The binder covers a surface of the cryptic POLO box 1 domain of the Aedes aegypti serine/threonine-protein kinase PLK4, where a helix bearing basic and hydrophobic side chains lies beside β-strands and a short loop.

Target sequence: KKRLDIPPLNTARLLPNRHKTKNAILSIRSSGEVVLEFIKFKTRYKENRVVDVCRISSDGLRFVLYHPDGGKGVPIEEEPPDLPPGGADSIFSYENLPEKHWKKYQYAARFVQMVKAK

Starting minibinder, 83 residues: MSKEVREIAKLFEENPKAGPELMDEFIKDGKLDDDDLDELFDIALEIAKNAKEGKEEMFKILLKVLDLMIGAFLKEEEEEENN

Computed backbone of the complex, before any changes:
């Protein structure tokens, strides 16, 4: 794939929001942080659960990734899952974000763009 | 740009308020690949930025396109884990 060629996202002046879709919950927190909660249906639990979370700082320069309950996921709630007690699985800067996470960043950035277009 | 994306974009430009229903029809055909979805998002975003009316409908369209991209991504990850 090509380079991550979109500019860093920025949530300045955007109001908090939360939008549920089939595959994800996308939100902007009161802190300005963008949160993507990725949803999978877990046959074991017979319900949709949040299995991955990424959080991106308001200025778009810090990317944090974690896997709730060791990747078993947690039920969908009003707030994004908290960081695990042991901390985030990965923390990256925008400049050093590994290619495997570029699409996650792009989804967050696109979400911010569409909020700004409202 | 594929023919499908071109047709969808034209419909959104002409009728932003009708967009969500039209999008559901194209999604059911299963003809949009990842590149189509990327392109469609960019076009729909520009339409939403410029719309005098129908901004909420365009937001719903954008959210649906983004959801489809995320869904395809999650399916690809699942397949990679099984290999």
């Amino acid at each position: 794939k090509k380079r991550l060629d979109i500019p860093p996202l920025n949530t300045a002046r955007l109001l908090p929001n939360r939008h549920k879709t089939k595959n994800a919950i996308l939100s902007i927190r009161s802190s300005g942080e963008v949160v993507l909660e990725f949803i999978k249906f877990k046959t074991r639990y017979k319900e949709n659960r949040v299995v991955d979370v990424c959080r991106i700082s308001s200025d778009g320069l810090r990317f944090v990734l974690y896997h709730p309950d060791g990747g078993k996921g947690v039920p969908i709630e009003e707030e994004p899952p908290d960081l695990p007690p042991g901390g985030a699985d990965s923390i990256f800067s925008y400049e050093n974000l590994p290619e495997k996470h570029w699409k996650k960043y792009q989804y967050a950035a696109r979400f911010v763009q569409m909020v700004k277009a409202k | 740009m594929s023919k499908e994306v071109r047709e969808i974009a034209k419909l959104f430009e002409e009728n932003p308020k009708a967009g969500p229903e039209l999008m559901d029809e194209f999604i059911k055909d299963g003809k949009l690949d990842d590149d189509d979805l990327d392109e469609l998002f960019d076009i729909a975003l520009e339409i939403a930025k410029n719309a005098k009316e129908g901004k909420e409908e365009m937001f719903k369209i954008l959210l649906k396109v983004l959801d489809l991209m995320i869904g395809a991504f999650l399916k690809e990850e699942e397949e990679e884990e099984n290999n």

All structures and binding effects described here are computed, and none is measured. Each mutant is made from, and compared with, the current lead, initially the starting design. Substitutions always refer to the binder.

## Mutant 1: D42Y and F59S

Binder D42, in helix 3, forms a salt bridge with target R110, while binder F59, in helix 4, rests against target H19, M114, V115 and K118. Applied to the current lead, D42Y with F59S is predicted to be binding-neutral and is not kept. Tyrosine hydrogen-bonds to R110, and serine only grazes M114 and K118. The contacts do not explain why the lost packing is tolerated.

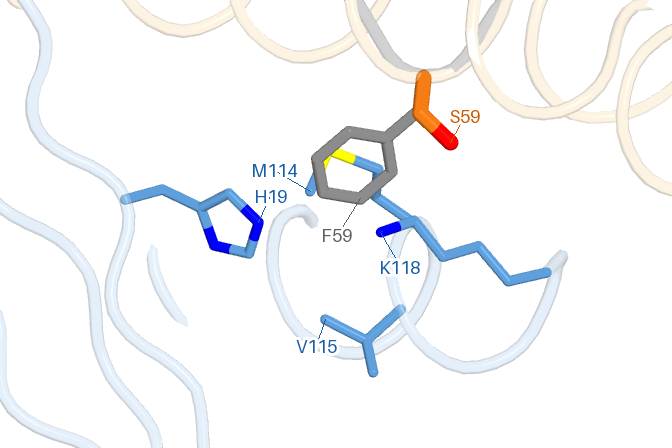
F59S, with the old side chain in gray, the new one in orange, and target H19, M114, V115 and K118 in blue. Dashes in these pictures mark polar contacts in a single prediction; some don't hold up in repeat predictions, and the text doesn't count them.

## Mutant 2: F41Y and L74Y

F41Y alters a helix 3 ring lying against target R110 and M114, and L74Y replaces a helix 4 contact with target F38. Predicted affinity is maintained, and the lead stands. Y41 adds a hydrogen bond to the R110 backbone, while Y74 reaches target K40 and hydrogen-bonds to target D52. These bonds may only repay the cost of removing water from the hydroxyls.

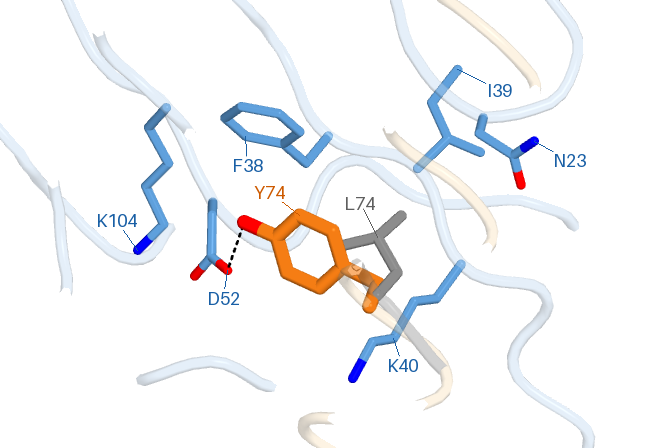
L74Y beside target F38, K40 and D52.

## Mutant 3: E56N and F73V

In binder helix 4, E56 pairs with target K118, and F73 lies across target K103, K104 and Y107. The E56N/F73V mutant is modelled to engage the target about as strongly as the current lead and is set aside. Asparagine loses the salt bridge, while valine still meets K103 and Y107. Neither original side chain appears essential.

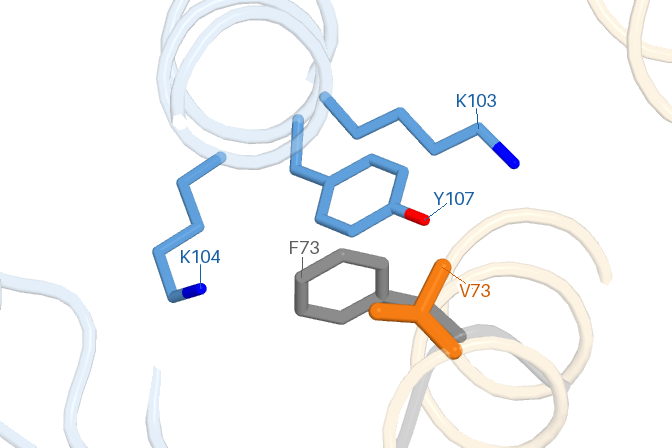
F73V beside target K103, K104 and Y107.

## Mutant 4: F41Y and E76Y

Binder F41 contacts target R110 and M114, and E76, in binder helix 4, pairs with target K103. F41Y with E76Y is predicted to preserve affinity, leaving the lead unchanged. Y41 again bonds to the R110 backbone, whereas Y76 finds no lasting partner. The lost salt bridge may be worth little, or be offset by a new one between binder D38 and target K1.

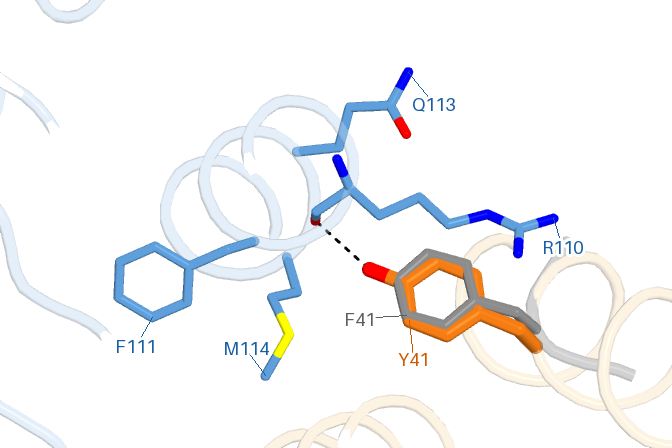
F41Y among target R110, F111, Q113 and M114.

## Mutant 5: E56Q and F73E

E56Q removes the charge paired with target K118, and F73E replaces the ring against target K103, K104 and Y107. Together they leave computed binding essentially as it is, and neither is retained. Glutamine makes no stable contact, but glutamate stays against K103 and hydrogen-bonds to Y107. The nearby lysines may help accommodate an acid here.

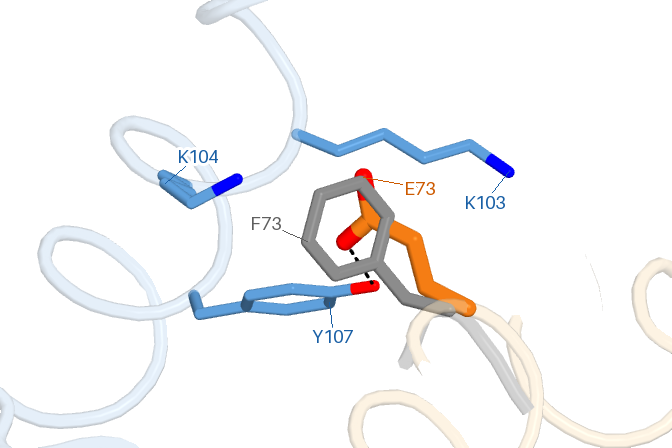
F73E with target K103, K104 and Y107.

## Mutant 6: D42Q, F59I and G71L

Binder D42 pairs with target R110, F59 covers target H19, M114, V115 and K118, and G71, in helix 4, brushes target N23. D42Q, F59I and G71L produce equivalent predicted binding, so the lead stays. Glutamine gives up the salt bridge, isoleucine retains M114 and K118, and leucine settles against N23. Gains and losses may cancel.

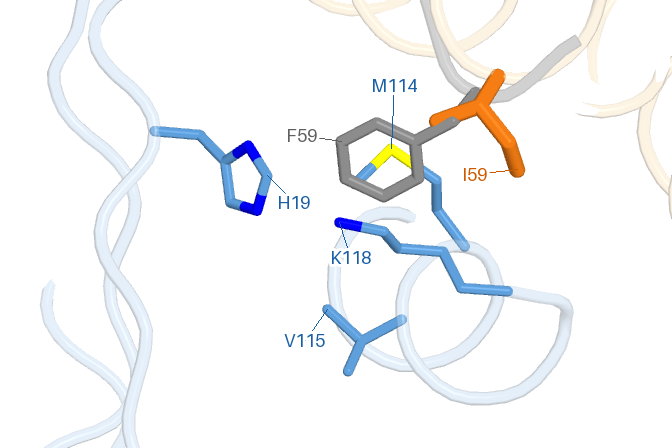
F59I beside target H19, M114, V115 and K118.

## Mutant 7: M69K and G71A

Binder M69, in helix 4, lies against target Y107 and R110 and hydrogen-bonds to Y107 through its backbone; binder G71 skims target N23. Applied to the current lead, M69K with G71A slightly favors predicted binding, and both are carried forward. Lysine keeps only the Y107 packing, alanine still just brushes N23, and binder L66 gains target R110. The contacts offer no clear cause, though alanine may stabilize the helix better than glycine.

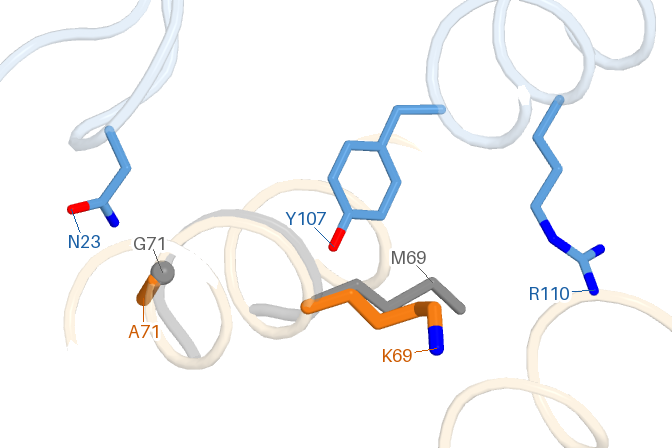
M69K and G71A with target N23, Y107 and R110.

## Mutant 8: A48W and F59D

A48W enlarges a helix 3 residue that grazes target A117, and F59D replaces the ring covering target H19, M114, V115 and K118. Predicted affinity worsens, and the mutant is dropped. Tryptophan meets A117 and K118, aspartate makes only a salt bridge with K118, and binder K49 and K55 lose A117. Since serine and isoleucine are tolerated at 59, charge near a hydrophobic patch or tryptophan's bulk is a likelier cause than loss of the ring.

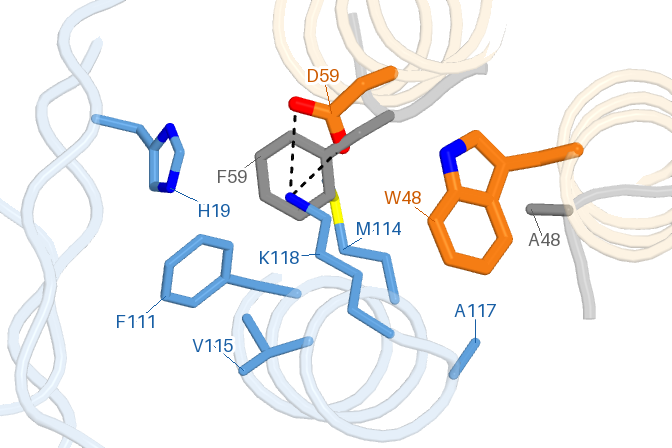
F59D and A48W near target H19, M114, A117 and K118.

## Mutant 9: K60E and K69M

In binder helix 4, K60 has no consistent partner and K69 rests on target Y107. The K60E/K69M mutant is expected to engage the target about as strongly as the current lead, which remains in place. Methionine recovers its original contacts, and E60 stays unengaged. This hints that lysine at 69 is not what drives the earlier gain.

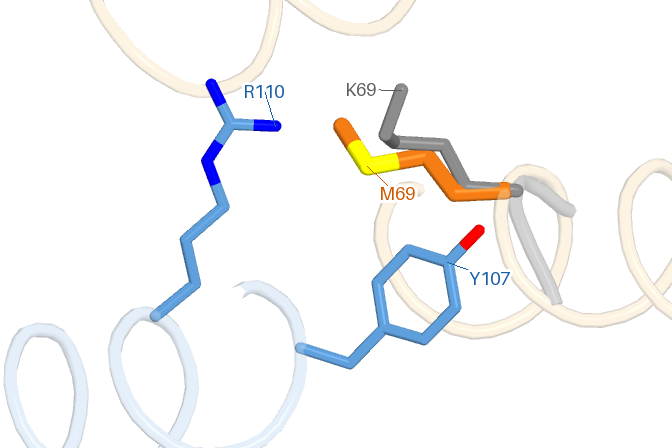
K69M beside target Y107 and R110.

## Mutant 10: D38F, F73G and L74M

Binder D38, in helix 3, pairs with target R110; binder F73 touches target K103, K104 and Y107, and binder L74 touches target F38. D38F, F73G and L74M together are predicted to enhance affinity, and this mutant becomes the current lead. The new phenylalanine lies against target Q106, Y107 and R110, glycine scarcely reaches Y107, and methionine spans target F38 and K40. Aromatic packing along the target helix may outweigh a salt bridge, although no substitution is tested alone.

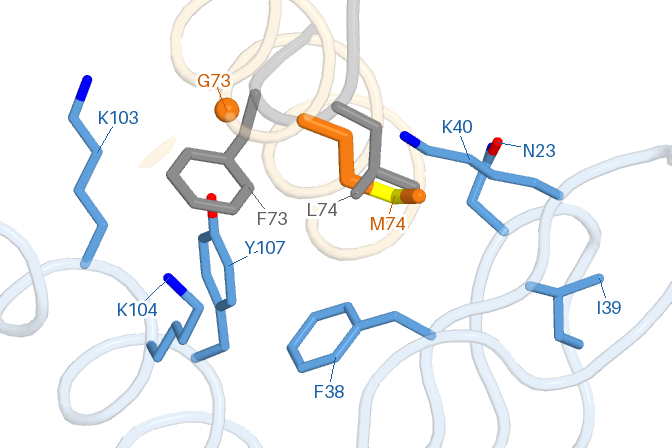
L74M and F73G with target F38, K40, K103, K104 and Y107.

## Mutant 11: F38D, D67Y and I70L

Binder F38 covers target Q106, Y107 and R110. In binder helix 4, D67 hydrogen-bonds to target T21 and N23 and to the backbone of K22 and N23, while I70 sits against target A24, F38 and Y107. F38D, D67Y and I70L greatly weaken modelled binding and are discarded. D38 trades packing for the R110 salt bridge, Y67 touches the loop without hydrogen bonds, and L70 loses A24. Losing the loop bonds is plausibly costly, but all three changes may contribute.

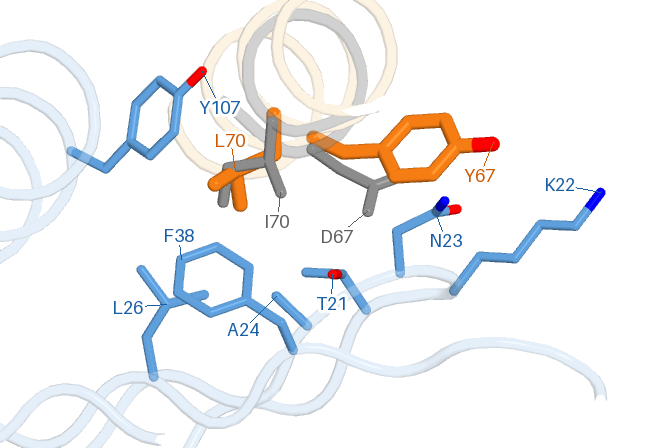
D67Y and I70L against target T21, K22, N23, A24, F38 and Y107.

## Mutant 12: I43L and M74L

Binder I43, in helix 3, makes no sustained target contact, and binder M74 spans target F38 and K40. I43L with M74L produces equivalent computed binding and is not adopted. L43 remains off the interface, and L74 keeps only target F38. Reaching K40 thus seems dispensable, pointing to D38F or F73G for the gain in mutant 10.

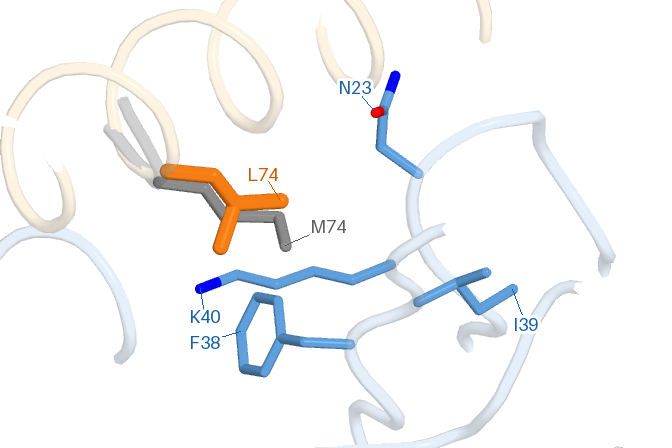
M74L beside target N23, F38, I39 and K40.

## Mutant 13: N15E and K69M

Binder N15 lies in a loop without a regular target partner; binder K69 contacts target Y107 and now sits near the like charge of target K103. Applied to the current lead, N15E with K69M slightly favors predicted binding, and both are kept. E15 remains unengaged, methionine retains Y107, and binder D34 forms a salt bridge with K103. Relief of a repulsion that arises with mutant 10 could explain the difference from mutant 9, though N15E may also contribute.

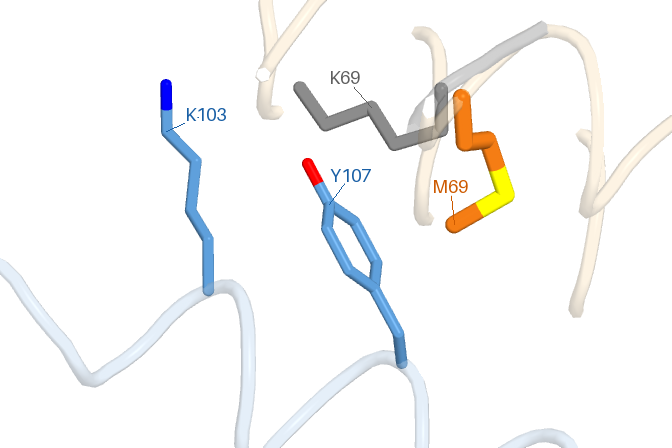
K69M beside target K103 and Y107.

## Mutant 14: D42W and L63D

D42W replaces the acid paired with target R110, and L63D replaces a helix 4 leucine nestled against target H19, T21 and M114. Predicted affinity worsens sharply, and the lead is retained. Tryptophan lies on target R110 and Q113, while aspartate makes only a hydrogen bond to H19. Because position 42 tolerates tyrosine and glutamine, a charge in place of leucine's packing is the likelier cause, though tryptophan may also interfere.

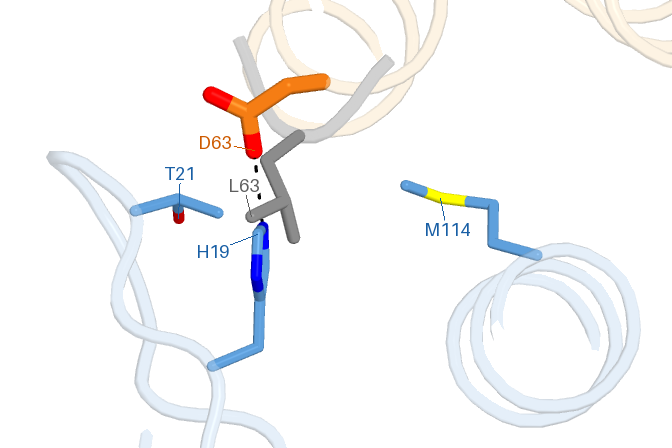
L63D among target H19, T21 and M114.

## Mutant 15: R6E, D42E and A44M

Binder D42 pairs with target R110, while binder R6, in helix 1, and A44, in helix 3, lack stable target contacts. The R6E/D42E/A44M mutant is predicted to engage the target about as strongly as the current lead and is not taken up. E42 keeps the salt bridge and adds a hydrogen bond to target Q113, while the other two stay unengaged, consistent with a conservative change at the interface.

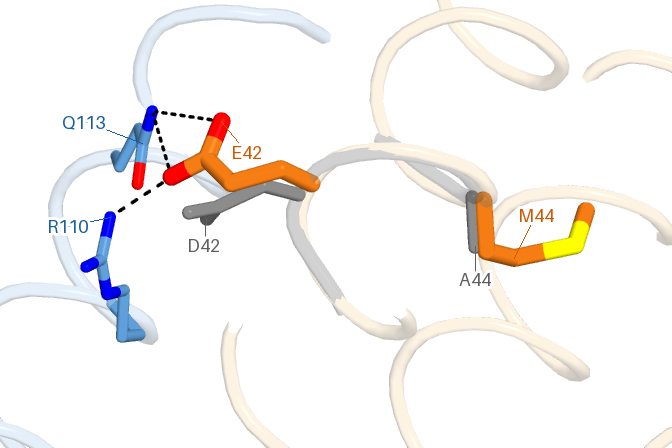
D42E and A44M with target R110 and Q113.

## The resulting design and what the predictions favor

The best design is mutant 13, which differs from the start by N15E, D38F, G71A, F73G and L74M and is predicted to bind far better.

Final sequence: MSKEVREIAKLFEEEPKAGPELMDEFIKDGKLDDDDLFELFDIALEIAKNAKEGKEEMFKILLKVLDLMIAAGMKEEEEEENN

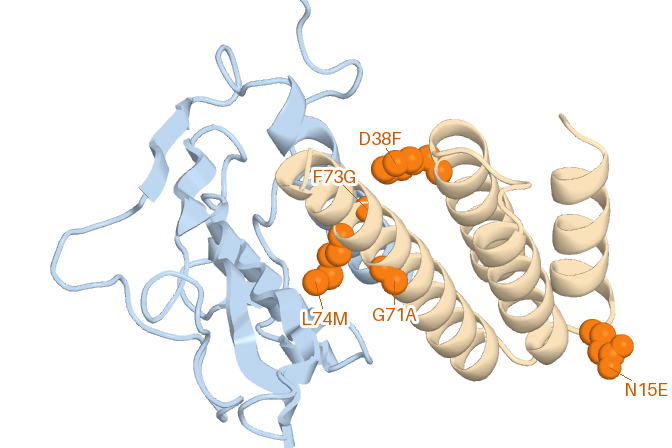
The final complex, with the target in pale blue, the binder in pale orange and side chains that differ from the start as orange spheres.

The predictions favor a hydrophobic face on binder helix 4: L63 against target H19, T21 and M114, L66 against target L26, Y107 and F111, and I70 against target A24, F38 and Y107. Beside it, a short hydrogen-bond acceptor, binder D67, holds the target's T21–N23 loop. On helix 3 they favor an aromatic residue at 38 against target Q106, Y107 and R110. Alanine at binder position 71 and an uncharged methionine at 69 accompany slight gains, while binder acids at 34, 42, 76 and 77 complement target K103, K104 and R110.

Binder positions 42, 56, 59, 73 and 74 accept several side chains, and extra hydrogen bonds at 41, 42 or 74 bring no evident predicted benefit. The predictions disfavor aspartate at 59 or 63, tryptophan at 48, and changes that sacrifice the loop bonds at 67 or the packing at 38 and 70. Because every mutant combines substitutions, these assignments to single positions remain inferences.